# Reading a minibinder interface on hydroxyacylglutathione hydrolase

A lysine on one of the target's helices offers a binder two kinds of chemistry: a hydrocarbon stem to lean against and a charged tip to pair with. The target is hydroxyacylglutathione hydrolase from Clostridiaceae, and the binder is a helical miniprotein of 93 residues. All structures and binding outcomes here are computed, not measured.

Target sequence: MSKSSPLQIAFLDVGHGDTIIISIIEDGIKRAIIIDCNDAIKAKNYILDNEIQVVDYILITHLHQDHYKGINMLIDSLIKNGIEIKNVCWEKDKYLRSDEEQRSKYNMFTKRLYEYHTNSGINYVAKRFDDKEYRRLDNKALNDFKAKIIYPNSFIANYFDDRNVNNTSAVVQIEYKEFKIILPGDLEGEGWYFLKKDFDDLKCNILKMPHHGGYFKGKAHELSTSEVIDNSAPEFAVISTGQNEKYKHPSKETIEYLASKNINILCTEVTDLCDKKRLDKKECIISKLGIKYKGNSASCPCAGNIIFEIDDEIKLVSHNSLILNEVRDNFEDRTCINLQ

Starting binder: SEELRRIRRLIRRAIRFIREQGSALERSPALRQQLIYAYIDVSDNWSEFEGDPRVAEELQEFDDDFYDMLDTDNFDAQIRFFERLLRFFERRA

That lysine is K80. In the starting model, binder Y37 and I40 rest against it while D41 forms a salt bridge to it, all from helix 3. From helix 4, binder Y67 hydrogen-bonds to target D76, and binder D71 pairs with target R112. Each mutant is compared with the parent sequence, meaning the best design so far.

## 1. I40T

Predicted binding after I40T is far worse than that of the parent sequence. Binder I40 nestles among target M73, D76, S77 and K80. Threonine keeps the branched shape but is smaller and polar, so it probably fills this site poorly. The mutant cannot be placed reliably on the target.

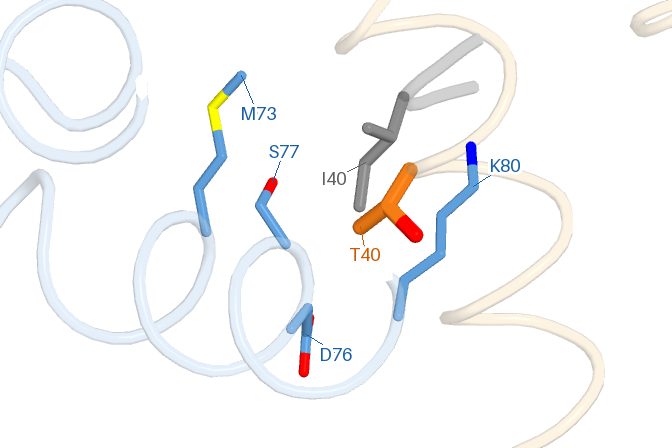
I40T beside target M73, D76, S77 and K80, with the old side chain gray, the new one orange and target residues blue. Here and below, any dashes link polar atoms that lie close in one sampled model; the text counts only contacts that most of the models share.

## 2. I40N/A56S/D68E

The predicted binding verdict on I40N/A56S/D68E is much worsened. The binder docks differently: N40 hydrogen-bonds to the backbone of target K294 and G295, S56 makes a new hydrogen bond to target D76, and E68 has no lasting partner. Losing the isoleucine is a plausible cause, though the mutations are not separated.

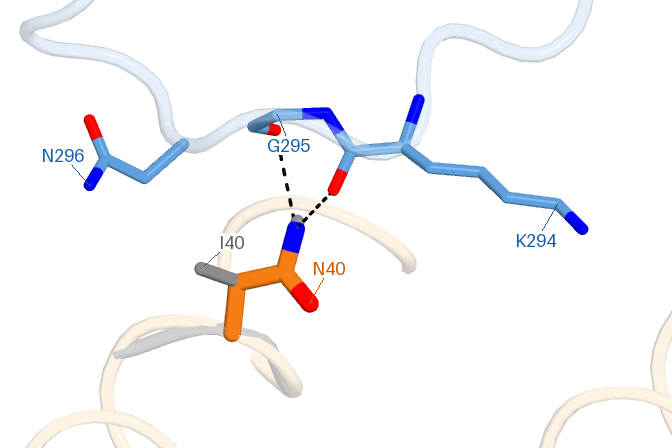
I40N with target K294, G295 and N296, the old binder laid onto the new pose.

## 3. D41M/P53S/D68N

With D41M/P53S/D68N, the binder is expected to bind far less avidly. Methionine cannot keep the salt bridge to target K80, serine replaces a proline lying against target S297, and N68 removes a charge near target K105 and R112. No dependable complex emerges, so the blame cannot be divided.

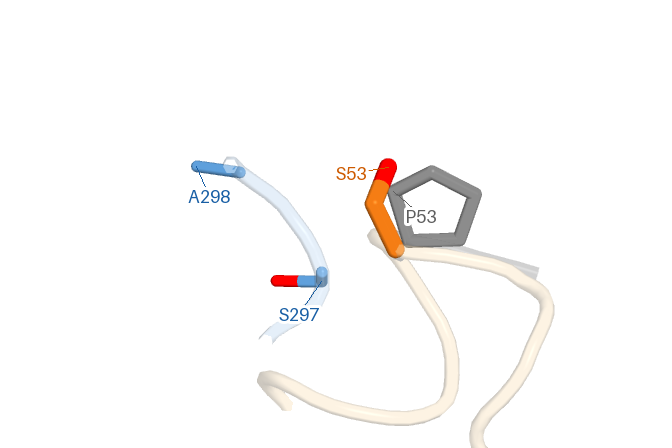
P53S with target S297 and A298, the mutant laid onto the earlier design's pose.

## 4. D63T

Computed against the parent sequence, D63T is strongly positive for binding. This helix 4 position only grazes target M73, before and after. The binder shifts, moving its P53 from target S297 to A298 and breaking the hydrogen bond from its Y67 to the backbone of target N72. Removing a charge beside methionine may help, but the contacts do not explain so large a gain. D63T is carried forward.

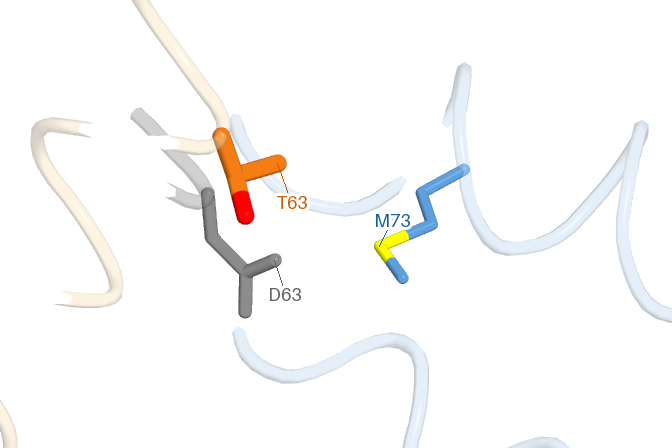
D63T beside target M73.

## 5. G51H/T72V/R92L

Predicted binding after G51H/T72V/R92L is on par with that of the parent sequence. Binder H51 keeps the backbone hydrogen bond to target K282 and adds contact with S297, while binder positions 72 and 92 stay off the interface. Binder D64 gains a salt bridge to target K105, and binder Q33 loses its hydrogen bond to target D76. The parent sequence stays.

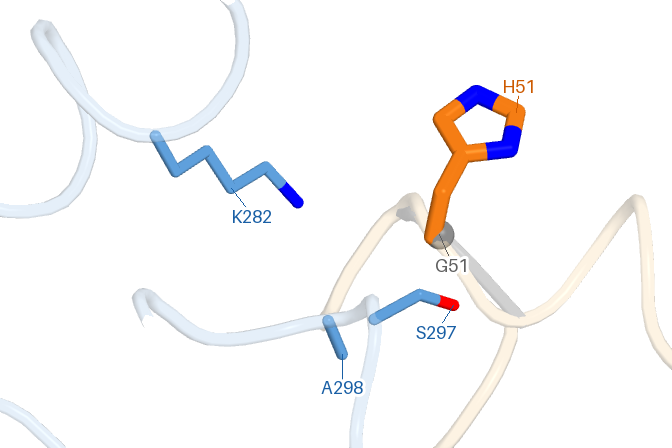
G51H with target K282, S297 and A298.

## 6. I40Q/D64W/Y67N

For I40Q/D64W/Y67N, the modelled verdict is greatly worsened binding, with no trustworthy placement. Glutamine puts a polar group at position 40, and tryptophan adds bulk near target K105. Y67N removes a ring that lies against target N72, M73 and R112, along with the hydroxyl that bonds to D76. Both binding helices probably suffer.

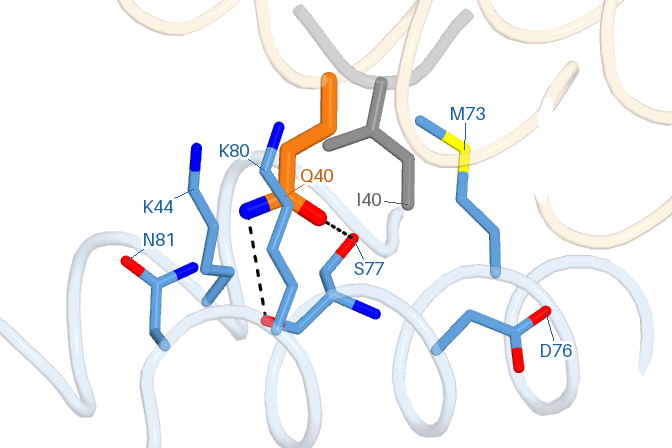
I40Q among target K44, M73, D76, S77, K80 and N81.

## 7. D41E/S43F/W46F

With D41E/S43F/W46F, the binder is predicted to bind less avidly. In a shifted pose, its F43 reaches target M73 as well as I41, but its F46 loses the tryptophan's contact with target I41. Binder E41 keeps the charge yet loses the salt bridge to target K80, suggesting that an ion pair here also needs suitable geometry.

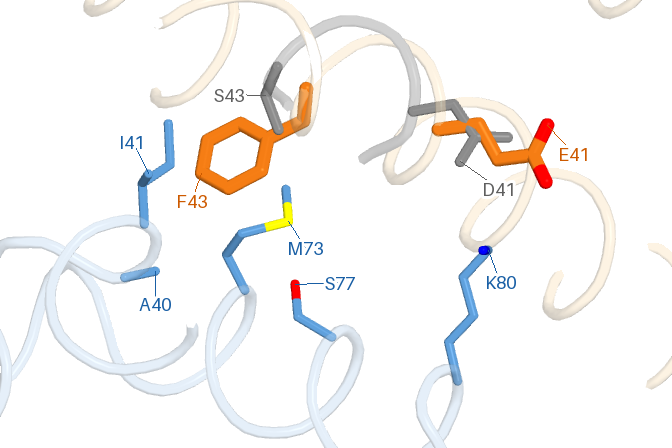
S43F and D41E with target A40, I41, M73, S77 and K80.

## 8. I40V

Compared with the parent sequence, I40V computes as strongly negative for binding. Valine retains target S77 and K80 but no longer reaches D76. Elsewhere, binder D71 loses its salt bridge, binder T63 settles against target M73, and binder R32 approaches the like-charged target K111. Valine is just one carbon smaller, so being hydrophobic appears insufficient here.

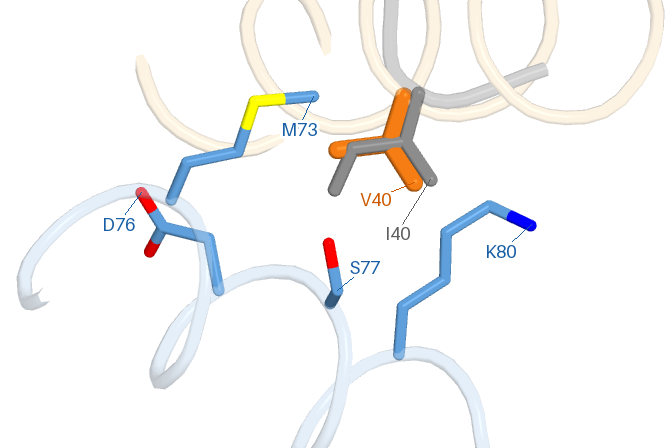
I40V with target M73, D76, S77 and K80.

## 9. R32M/G51L/L70F

Modelled binding after R32M/G51L/L70F is worse than that of the parent sequence. M32 removes a positive charge near target R112, which looks helpful. However, binder L51 loses the backbone hydrogen bond to target K282, binder F70 finds no steady partner, and binder Q33 and D71 lose their polar links. These losses may outweigh the relief.

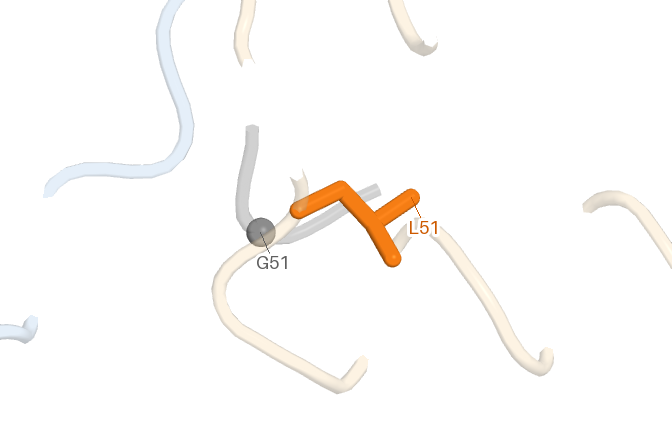
G51L, the old binder laid onto the new pose, with no target residue near enough to draw.

## 10. I40L/E50F/D68N

The computed verdict on I40L/E50F/D68N is much weaker binding. Binder L40 gains target M73 but gives up S77. Binder F50 loses the glutamate's faint contacts, while binder N68 stays against target M108. Leucine matches isoleucine in size but branches differently, so shape may matter, although the accompanying mutations cloud that inference.

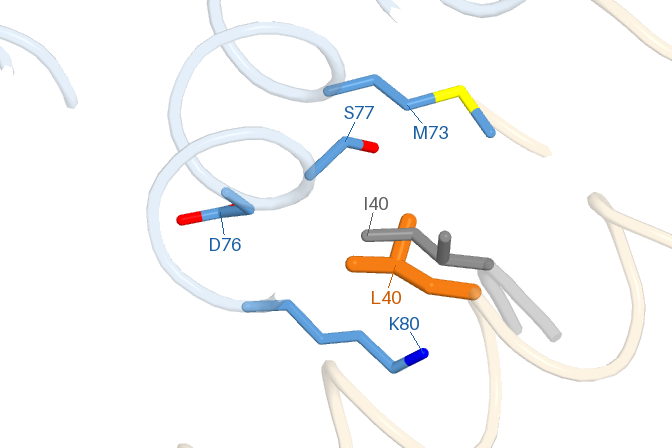
I40L with target M73, D76, S77 and K80.

## 11. Y37D

With Y37D, the binder is expected to hold the target far less tightly. Aspartate still contacts target K80 but forms no salt bridge. A short, charged side chain probably covers the lysine's stem less well than a ring does. Binder D71 also switches from target R112 to K111.

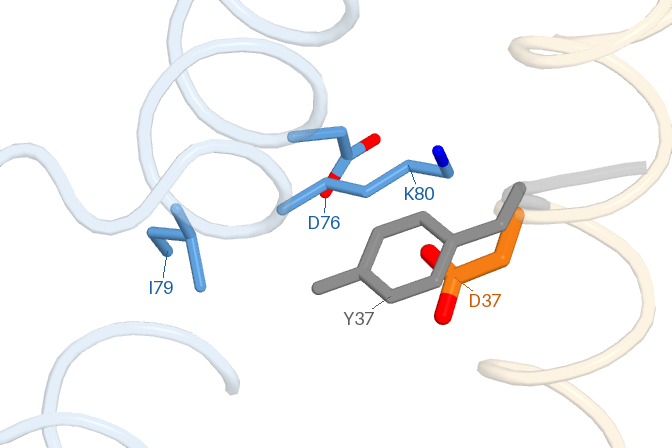
Y37D with target D76, I79 and K80.

## 12. I36W/E50T/L70Q

The computed outcome of I36W/E50T/L70Q is strongly negative for binding, and the binder's position becomes uncertain. In the parent sequence, I36 sits against target D76, whereas E50 and L70 only brush the target. Crowding by tryptophan is a reasonable but untested explanation.

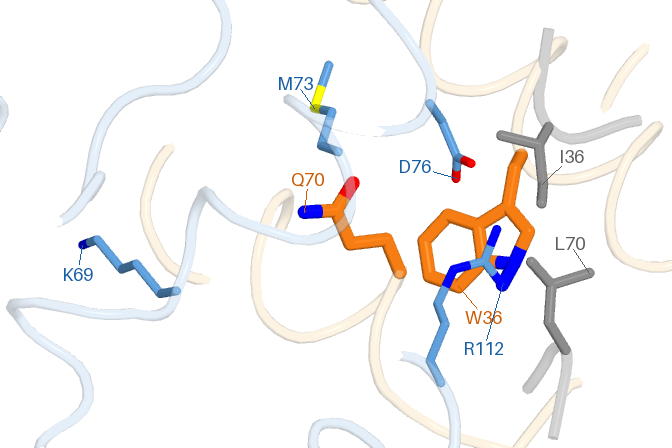
I36W and L70Q with target K69, M73, D76 and R112.

## 13. Y37E/P53W/D64L

Predicted binding after Y37E/P53W/D64L falls far below that of the parent sequence. Binder E37 still meets target K80, binder W53 still meets target A298, and binder L64 skims target Q65. These contacts explain little, but the result echoes Y37D: an acid again replaces the ring without forming a salt bridge.

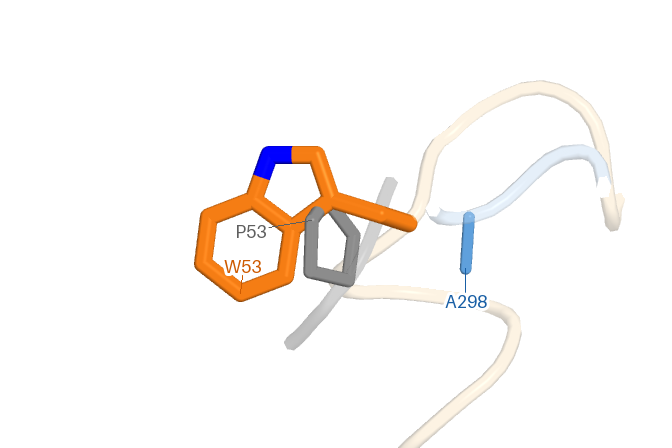
P53W beside target A298.

## 14. Y37F/S43A/G51H

The predicted binding verdict on Y37F/S43A/G51H is improved. Binder F37 keeps target K80 and adds I79, plausibly because a ring without a hydroxyl suits that nonpolar neighbor. Binder A43 retains contact with target I41, though binder W46 loses it, and binder H51 preserves the backbone bond to target K282. The hydrogen bond from binder Q33 disappears, so it seems dispensable. No single mutation can take the credit, and all three are carried forward.

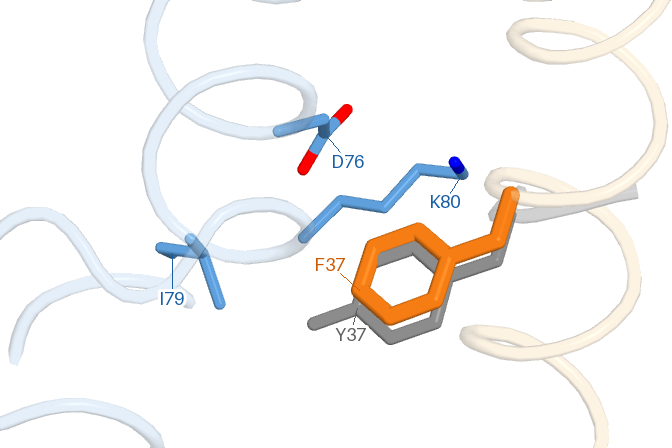
Y37F with target D76, I79 and K80.

## 15. R13E/E58A/D71G

With R13E/E58A/D71G, the binder is predicted to bind much as before. Its positions 13 and 58 make no lasting target contact, but G71 gives up the salt bridge to target R112. Losing that bridge therefore seems unlikely to explain the earlier large declines by itself. The parent sequence is retained.

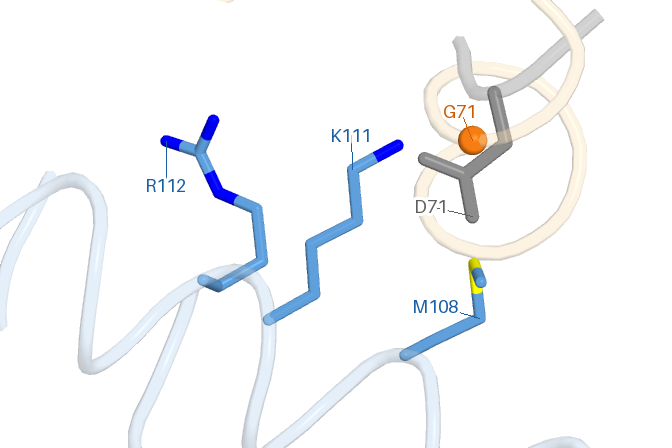
D71G with target M108, K111 and R112.

## 16. R8I/S23E/D64E

Computed against the parent sequence, R8I/S23E/D64E is flat for binding. Binder positions 8 and 23 lie outside the interface. Binder E64 gains a salt bridge to target K105, and binder H51 gains a hydrogen bond to target E283. Such polar pairs may only repay the cost of shedding water. These mutations are not kept.

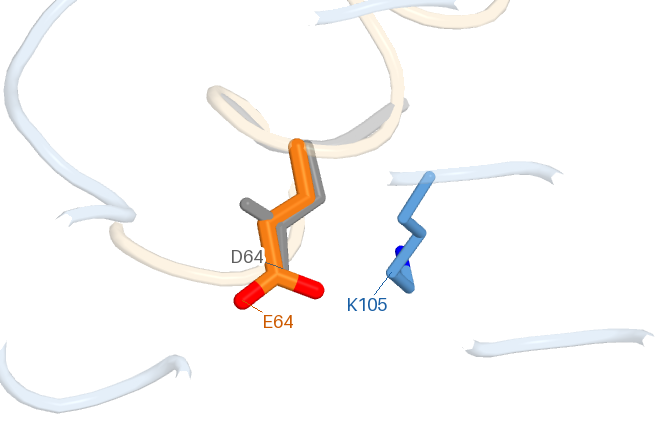
D64E beside target K105.

## What this target wants

The best design carries Y37F/S43A/G51H/D63T and is predicted to bind far better than the start, with a confidently modelled interface.

Final binder: SEELRRIRRLIRRAIRFIREQGSALERSPALRQQLIFAYIDVADNWSEFEHDPRVAEELQEFTDDFYDMLDTDNFDAQIRFFERLLRFFERRA

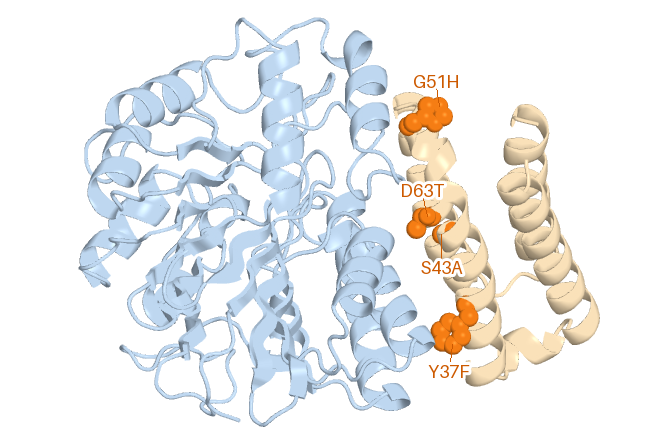
The final complex, target pale blue and binder pale orange, with side chains that differ from the start as orange spheres.

The predictions favor isoleucine at binder position 40, fitted among target M73, D76, S77 and K80, and an aromatic ring at binder position 37, against target I79 and K80. They also prefer threonine to aspartate at binder position 63, for reasons that remain unclear.

Around this core, the favored binder keeps I36 and Y67 against target D76, D41 paired with target K80, and a backbone bond from position 51 to target K282, all probed only through combined mutations. Binder Y39 on target M73 and binder D44 paired with target K44 remain untested.

The predictions argue against smaller, polar or differently branched residues at binder position 40 and against acids at 37. Salt bridges from binder positions 64 and 71 appear optional, so close nonpolar fit around target K80 comes first.